Design review of an antibody Fv against a polyhydroxyalkanoic acid system protein

The target was a polyhydroxyalkanoic acid system protein from Spongiibacteraceae, possibly a single domain of it.

Target sequence: MANIQITHDYTMPADELKAKIDELAAEMAGRYQLQCTWSADNCMKFQRSGASGEIRINDGHLALSLKLGMMLGAFKSTIEKDMKKFLIDTIR

Starting Fv, with VH and VL each numbered sequentially: VH: EVKLVESGGGLVKPGGSLKLSCAASGFTLSDYMMSWVRQTADKRLEWVASIFKEDDPAYSGSVKGRFTISRDIARNILYLQMSSLRSEDTAMYYCARTTRSIIAFDHWGQGTLVTVSS VL: DVVVTQTPLSLPVSLGDQASISCRSSEVDPDGNGINLVEWYLQKPGQSPKLLIYKGSNRYPGVPDRFSGSGSGTDFTLKISRVEAEDLGVYYCFDQGFYSAKFGGGTKLEIK

In silico complex, binder last:
């Protein structure tokens, strides 16, 4: 089992932040077949066979976690790099 | 045309070592998750190992610590280094490709037979 | 540990029959809300396996529409609406769930 944990600071307004998180969700769904749903105002969940995770919003901070199953762990570095790049490029 | 050709199988004694190769053509091996899947004489299939980048090889519990998946990108070859072989490792070993967008074994080689016997 | 069970083990049919193959996984999603997505493969005699269905219900390009996959949670079904001679062989499901990456034991589709 492989784990990804990312933290990221932001200053943008909440409405804009949620729109950018929706963009990330769409990209993850297309690339890795993750189902992404808001489970609370401040929490988006990622889910599929062999993967489970969330993005949590905490007053200027994002905390992203993703657990990967045995075979999908082979994608760990690529998923982590893709998520970090998205956060750096689009969430300020 | 996507083509995968396994080689390196043979007869080996328990505790021995063997290195399998899978020559890929028709695609760039480093763009895909590559896997080894084995089939025992009773026709059961078992996922063995997968690699997409050198930093994140993944192994089934049955082979972890004994097998190493690796690649030669320049030659477009996938490898499986097997050591501490056991009789239950006897199987036909297939090389398989996974496209990230479907995350399934969309192409398989024809296999190479490994027999572990006294 | 996770067990992936296929039923039946052998499925004798006449050409033109409908066939139904079941795949069940013992895996429990960590959050209790998991989406298990299985793949289905066919291995004809003397050949390597070939992909039929991915993500539970999507046909791989070139797979005839008489093949359909369905199911959710831990229970999945492959159906063949009208069996043809080229469909004979052993069918495997693959569960790449959170705690497993395991094939079912196989279902042999054969003529009565």
């Amino acid at each position: 089992m492989a784990n990804i944990q990312i933290t990221h600071d932001y200053t943008m307004p909440a409405d804009e932040l949620k729109a950018k998180i929706d963009e990330l969700a769409a990209e993850m769904a297309g690339r890795y077949q993750l189902q992404c749903t808001w489970s609370a105002d401040n929490c988006m969940k990622f889910q599929r066979s062999g993967a489970s995770g969330e993005i949590r919003i905490n007053d200027g901070h994002l905390a992203l976690s993703l657990k990967l199953g045995m075979m999908l762990g082979a994608f760990k570095s690529t998923i982590e790099k893709d998520m970090k790049k998205f956060l750096i490029d689009t969430i300020r | 045309e996507v083509k995968l050709v396994e080689s390196g199988g043979g007869l080996v004694k328990p505790g021995g070592s063997l290195k399998l190769s899978c020559a890929a053509s028709g695609f760039t091996l480093s763009d895909y998750m590559m896997s080894w899947v084995r089939q025992t004489a009773d026709k059961r299939l078992e996922w063995v190992a997968s690699i997409f980048k050198e930093d994140d090889p993944a192994y089934s519990g049955s082979v972890k610590g004994r097998f190493t998946i690796s690649r030669d990108i320049a030659r477009n070859i996938l490898y499986l280094q097997m050591s501490s072989l056991r009789s239950e490792d006897t199987a036909m070993y297939y090389c398989a490709r996974t496209t990230r967008s479907i995350i399934a074994f969309d192409h398989w080689g024809q296999g190479t037979l490994v027999t572990v016997s006294s | 540990d996770v067990v992936v069970t296929q039923t039946p083990l052998s499925l004798p049919v006449s050409l033109g029959d409908q066939a139904s193959i079941s795949c069940r996984s013992s895996e429990v999603d960590p959050d209790g809300n998991g989406i298990n997505l299985v793949e289905w493969y066919l291995q004809k005699p003397g050949q390597s396996p070939k992909l039929l269905i991915y993500k539970g219900s999507n046909r791989y390009p070139g797979v005839p529409d008489r093949f359909s996959g369905s199911g959710s949670g831990t229970d999945f079904t492959l159906k063949i609406s009208r069996v043809e001679a080229e469909d004979l062989g052993v069918y495997y499901c693959f569960d790449q769930g959170f705690y497993s990456a395991k094939f079912g034991g196989g279902t042999k589709l054969e003529i009565k």

All structures and binding outcomes described here came from computational prediction, and none was measured.

The first variant combined VH K53D and VH D56N in CDR-H2. K53 had only grazed target A74 and T78, while D56 lay against target A74, K76 and S77 and hydrogen-bonded to the side chain and backbone of S77. This variant was expected to bind more tightly than the starting design, and it became the running best. VH D53 formed a hydrogen bond to target T78, VH N56 kept the bonds to target S77, and a salt bridge appeared between VL D31 and target K67. A short carboxylate plausibly suited the threonine hydroxyl better than a long lysine, though this variant alone could not separate the edits.

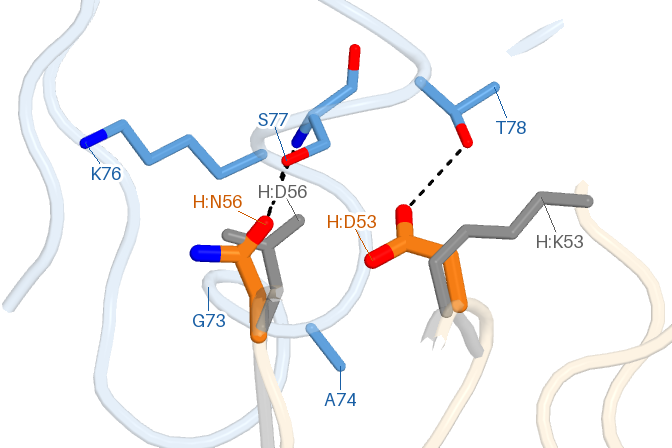
VH K53D and D56N are shown by target G73, A74, K76, S77 and T78, with old side chains gray, new ones orange and target residues blue. In every panel, a dashed line is a polar contact in that particular model; a bond that most other predictions lack is treated as absent in the text.

VH S50M replaced a CDR-H2 serine that had made faint contact with target M71 and A74. With it applied, predicted binding was greatly reduced, and the edit was dropped. The methionine rested against target M71, but VH M33 lost its own contact there, and VH N56 lost target K76 and its bond to the S77 backbone. The longer side chain probably crowded a space that was already well filled.

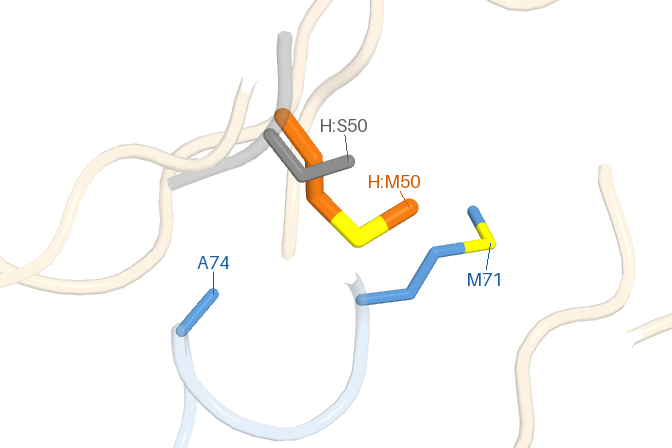
VH S50M is shown with target M71 and A74.

VH T28S changed a CDR-H1 residue that had no lasting contact with the target. Introduced into the running best, it produced essentially no change in computed binding and was not kept. The serine also stayed clear of the target, so the missing methyl group presumably mattered little.

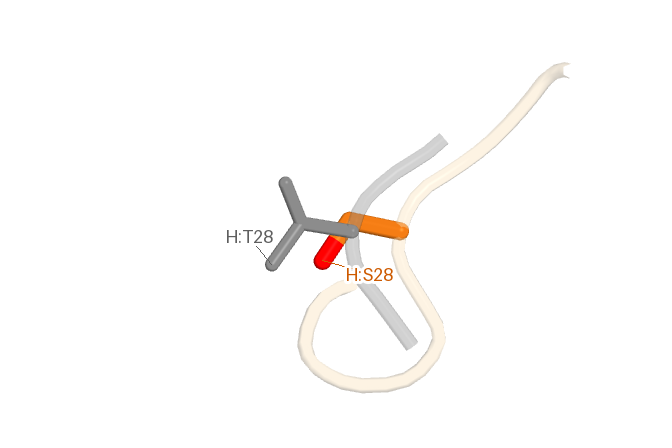
VH T28S is shown with no target residue near enough to draw.

VH S101N altered a CDR-H3 residue whose backbone hydrogen-bonded to target Q33. The prediction marked it as probably neutral for affinity, and serine stayed. Asparagine made the same bond, as might be expected of an interaction that ran through the main chain.

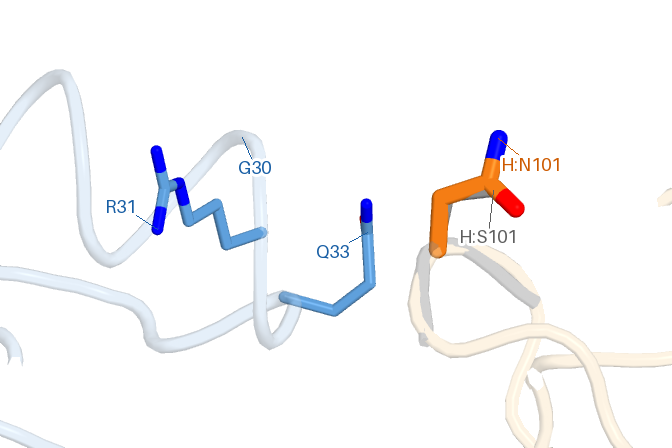
VH S101N is shown with target G30, R31 and Q33.

VL N33P replaced a CDR-L1 asparagine that had leaned on target Q47. The predicted verdict was no real difference, and the edit was set aside. Proline only brushed Q47, which suggested that close contact there contributed little.

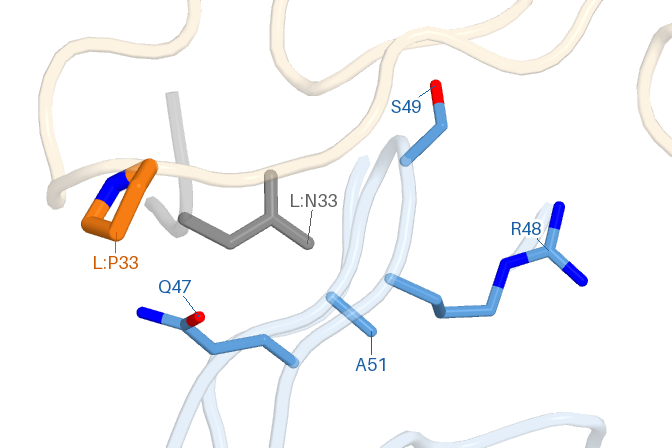
VL N33P is shown with target Q47, R48, S49 and A51.

VH F52L removed a CDR-H2 aromatic ring that had sat against target F75 and T78. Compared with the running best, it was computed to be worse and was dropped. Leucine reached the same residues, and VH A58 gained contact with target M71, but VH N56 lost target A74 and the salt bridge from VL D31 to target K67 disappeared. The broad ring probably fitted this helical surface better than a branched aliphatic group did.

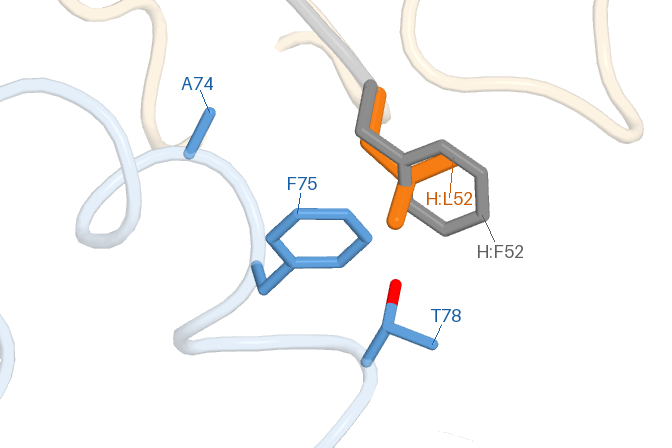
VH F52L is shown with target A74, F75 and T78.

The next variant paired VH I103R with VL N33Y. I103, in CDR-H3, had nestled against target Y32, R48 and L72, and VL N33 against target Q47. The pair was expected to bind more weakly than the running best and was not kept. The arginine retained target R48 and L72 but lost Y32, as did the hydrogen bond from VH R100. The tyrosine still met target Q47, and new contacts ran from VH A58 to target M71 and from the VL I35 backbone to target S49. A positive charge beside target R48 was a likely cost, although the tyrosine could not be cleared.

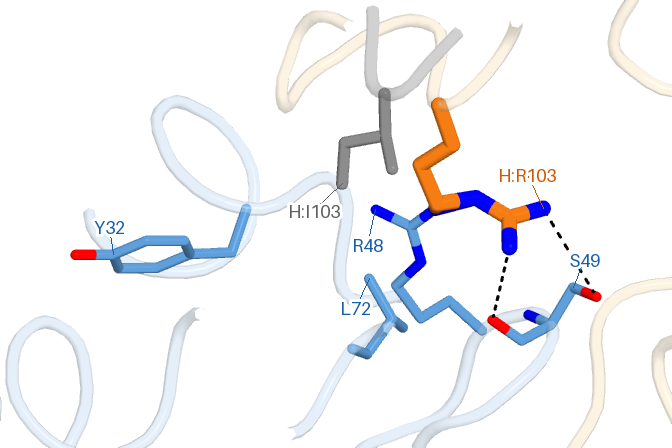
VH I103R is shown with target Y32, R48, S49 and L72.

VH A58G came together with VL G32D. The CDR-H2 alanine had lightly touched target M70, M71 and A74, and the CDR-L1 glycine had no regular partner. With both applied, predicted binding was reduced, and neither was carried forward. VH G58 kept only a faint touch on target M70, while VL D32 hydrogen-bonded to the backbone of target G50. VH F52 also gained target A74, and VH I103 gained target F75. These mostly added contacts did not explain the loss, though adding one glycine and removing another may have altered the loops' preferred shapes.

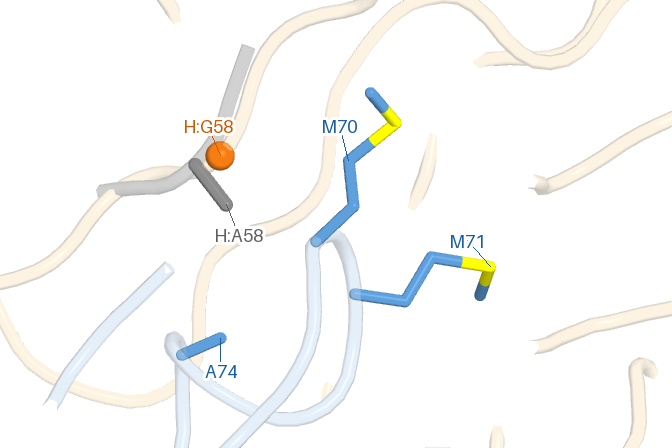
VH A58G is shown with target M70, M71 and A74.

VH S50Y and VH Y59F were combined in CDR-H2, where S50 had skimmed target M71 and A74, and Y59 target M70. Introduced into the running best, they produced a large loss in modelled binding and were dropped. VH Y50 pressed against target M70, M71 and A74 and bonded to the backbones of M70 and A74, while VH F59 made no lasting contact. Despite further gains, including a backbone bond from VL G97 to target M70, VH W47 lost target M71 and VH N56 again lost target K76 and the S77 backbone. The likeness to S50M suggested crowding at VH position 50, although Y59F was not tested alone.

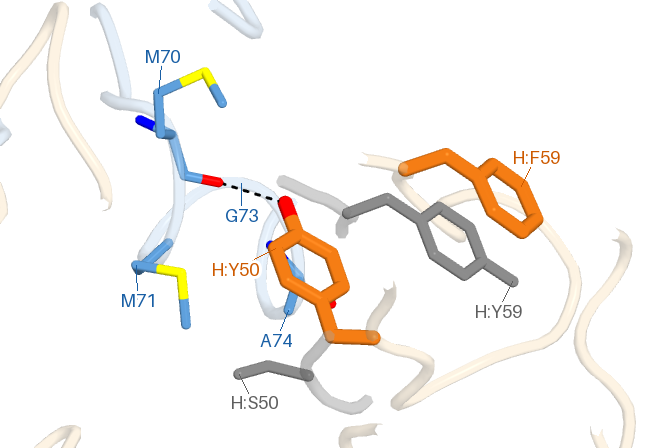
VH S50Y and Y59F are shown with target M70, M71, G73 and A74.

VL F94L and VL G97S both fell in CDR-L3. F94 had lain against target M71, and G97 had passed lightly by target S49, G50, G69 and M70. The prediction flagged a large affinity loss, and the running best stood. VL L94 no longer reached the target, and VL S97 grazed only target S49 and G50. VL I35 gained target Q35, but VH M33 lost target M71, VH I103 lost target R48, and VL D31 lost its salt bridge. The smaller leucine may have opened the pocket around target M71, or serine may have disturbed a turn suited to glycine.

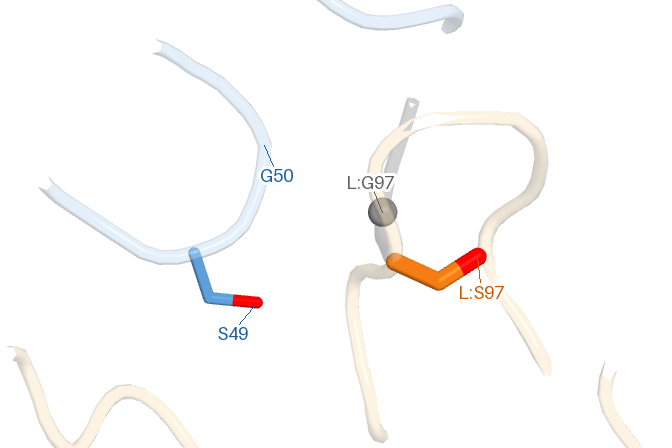
VL G97S is shown with target S49 and G50.

VH N56D restored the starting residue where asparagine had contacted target A74 and K76 and hydrogen-bonded to S77. The computed call was no difference, so asparagine remained. Aspartate made the same contacts, although VH S101 and VL K55 lost interactions with target Q33, and VH I103 with target Y32. Since this reversal cost nothing evident, VH K53D was the likely source of the first variant's gain.

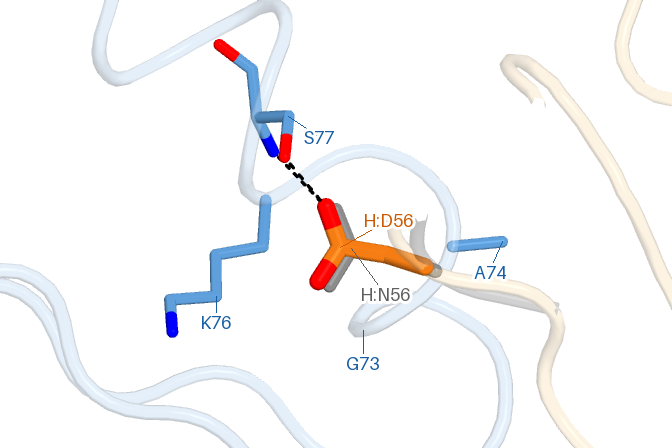
VH N56D is shown with target G73, A74, K76 and S77.

VL L37E changed a CDR-L1 leucine that had rested on target S49 and hydrogen-bonded to it through the main chain. Against the running best it was predicted to be better, and it was carried forward with VH K53D and D56N. The glutamate only brushed target S49, while VH I103 lost target R48 and VL K55 no longer lay against target Q33. The contacts therefore did not explain the gain. An acidic group may have suited the polar surface near target R48 better than leucine, but no new salt bridge was seen.

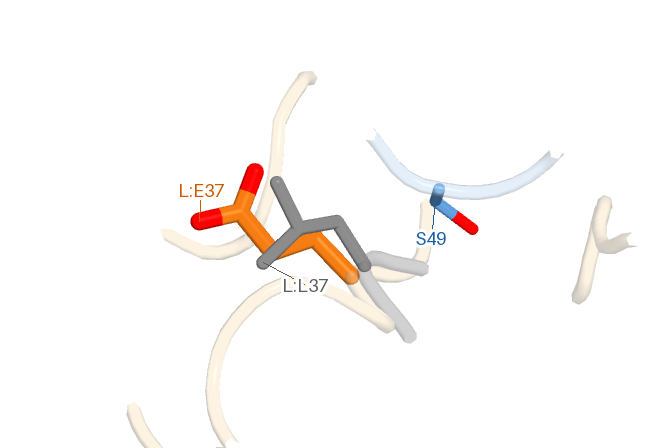
VL L37E is shown with target S49.

VH F52P put proline in place of the ring that met target F75 and T78. This variant was expected to bind far more weakly than the new running best and was dropped. Proline touched target A74 and F75 but not T78. VH E54 gained a salt bridge to target K81, yet VH N56 lost target K76 and its hydrogen bonds to S77. Beyond removing the ring, proline probably distorted the loop that positioned N56.

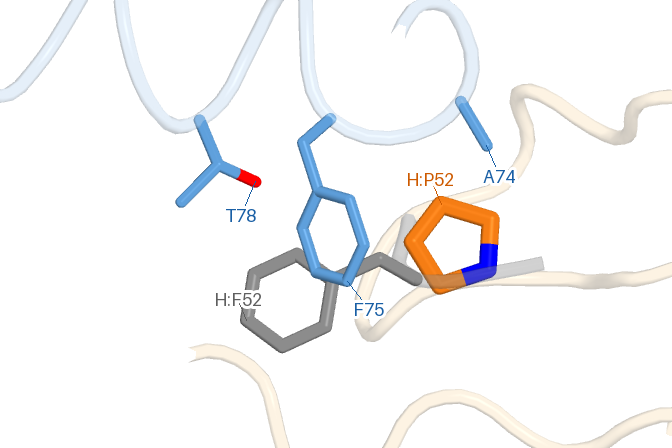
VH F52P is shown with target A74, F75 and T78.

VL N58E was paired with VL F98M. N58, in CDR-L2, had no persistent contact, whereas F98, in CDR-L3, spread across target M1, G50, A51, S52, K67 and L68 and shared a backbone hydrogen bond with target M70. With both applied, predicted binding was maintained, and neither was adopted. The glutamate stayed off the target. The methionine kept the backbone bond and most neighbors, exchanging target S52 for G69, so a flexible hydrophobic chain apparently could stand in for this ring.

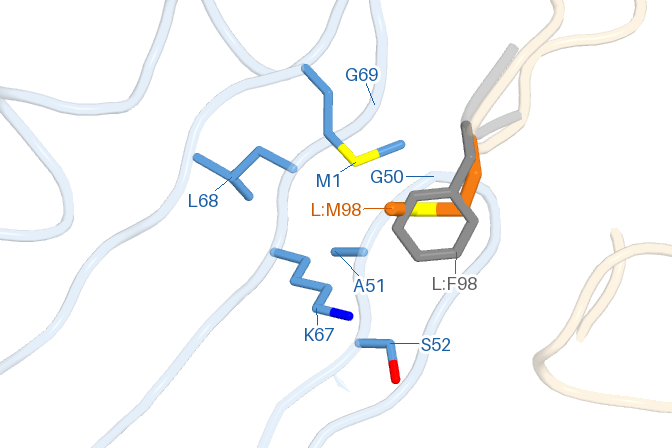
VL F98M is shown with target M1, G50, A51, S52, K67, L68 and G69.

VH T98V changed a CDR-H3 threonine that had not consistently reached the target. Placed in the running best, it produced no net change in computed binding and was not kept. Valine came lightly against target M71, and VH I103 regained target R48. Being close to threonine in shape, valine probably added too little buried surface to matter.

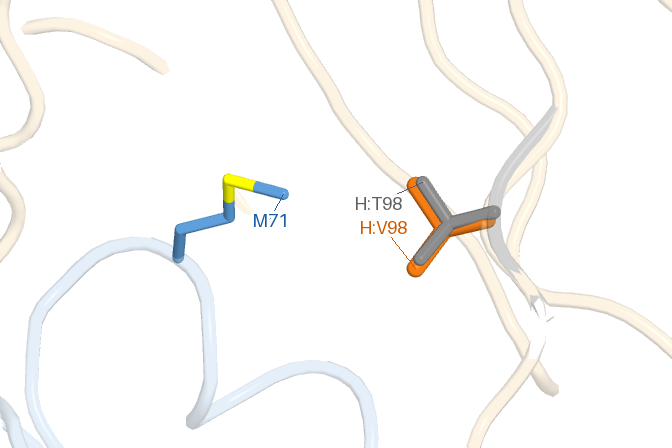
VH T98V is shown with target M71.

VH A58Y was combined with VH F105M. A58 had been at the fringe of target M70, M71 and A74, and F105, in CDR-H3, had sat against target M71. The prediction pointed to a large loss of affinity, and both edits were dropped. The tyrosine settled on target M70, but the methionine made no lasting contact. VH M33 gained target A74 and VH I103 gained target R48, while VH N56 lost target K76 and the S77 backbone. Either a missing wall of the M71 pocket or added bulk in CDR-H2 could have been responsible.

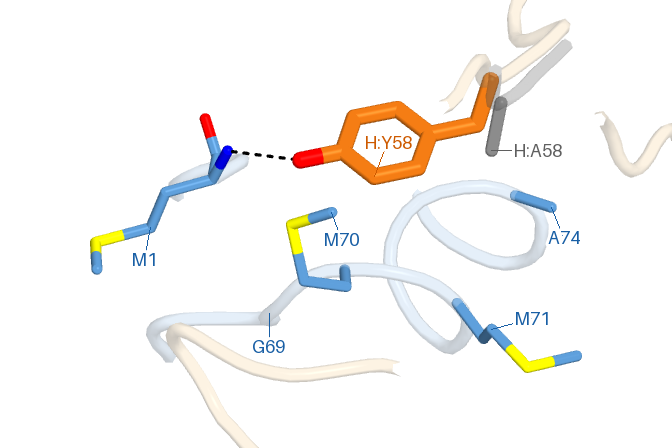
VH A58Y is shown with target M1, G69, M70, M71 and A74.

VH Y59Q and VL N36T changed residues in glancing contact with target M70 and S49, respectively. The predicted verdict was no appreciable difference, and the running best stood. Each new residue kept the same faint contact, suggesting that both positions were peripheral.

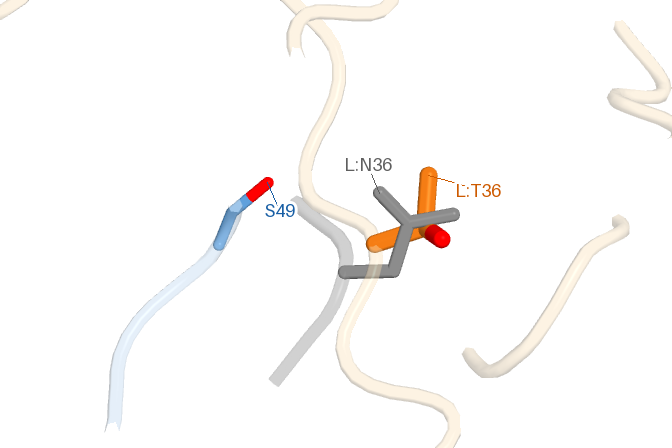
VL N36T is shown with target S49.

VH N56D was then tried in the presence of VL L37E, with the asparagine still against target A74 and K76 and bonded to S77. Compared with the running best, it was computed to be about equivalent and was not adopted. Aspartate kept those interactions and also lay against target S77. Either side chain can offer an oxygen to accept hydrogen bonds, which probably mattered more than charge.

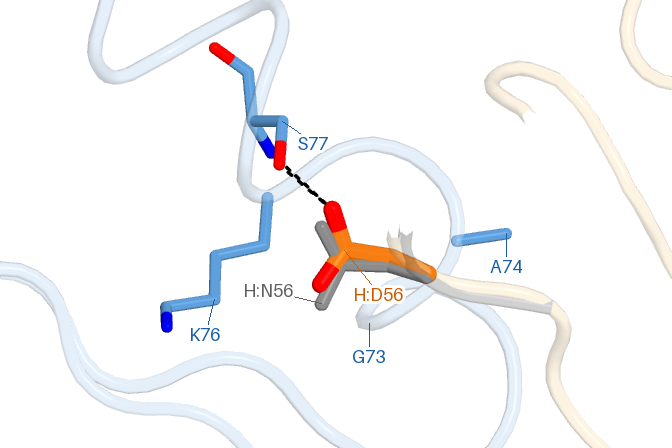
VH N56D is shown beside target G73, A74, K76 and S77.

The best design overall carried VH K53D, VH D56N and VL L37E. It was predicted to bind far better than the starting design, and its interface was modelled with confidence.

Final Fv: VH: EVKLVESGGGLVKPGGSLKLSCAASGFTLSDYMMSWVRQTADKRLEWVASIFDEDNPAYSGSVKGRFTISRDIARNILYLQMSSLRSEDTAMYYCARTTRSIIAFDHWGQGTLVTVSS VL: DVVVTQTPLSLPVSLGDQASISCRSSEVDPDGNGINEVEWYLQKPGQSPKLLIYKGSNRYPGVPDRFSGSGSGTDFTLKISRVEAEDLGVYYCFDQGFYSAKFGGGTKLEIK

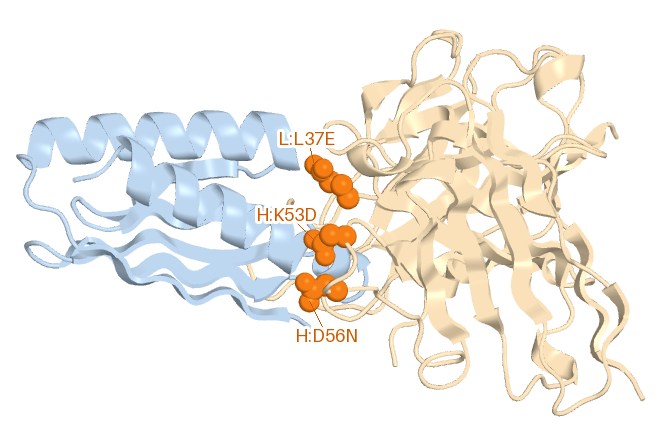
The whole final complex is shown with the target pale blue, the binder pale orange and the side chains that differ from the start as orange spheres.

The predictions favored a hydrophobic enclosure around target M71, formed in the final design by VH M33, W47 and F105 with VL F94, Q96 and A101. Variants that replaced VL F94 or VH F105 fared far worse, although each carried a second edit. Small residues were favored next door, serine at VH 50 and alanine at VH 58. Every variant with a bulky residue at either position fared far worse, even though that residue made closer contact.

Along the target helix from A74 to T78, the predictions favored an aromatic ring at VH 52, aspartate at VH 53 to bond with target T78, and asparagine or aspartate at VH 56 to hold target S77. Loss of the bond to the S77 backbone accompanied most of the large predicted setbacks. Elsewhere they favored keeping isoleucine at VH 103 against target L72, accepted phenylalanine or methionine at VL 98, and preferred glutamate to leucine at VL 37 for reasons that remained unclear. The edits that left predicted binding unchanged lay mostly at the rim or preserved the main interactions. The changes to avoid, on this evidence, were crowding or opening the pocket for target M71, putting leucine or proline at VH 52, and probably placing a positive charge beside target R48.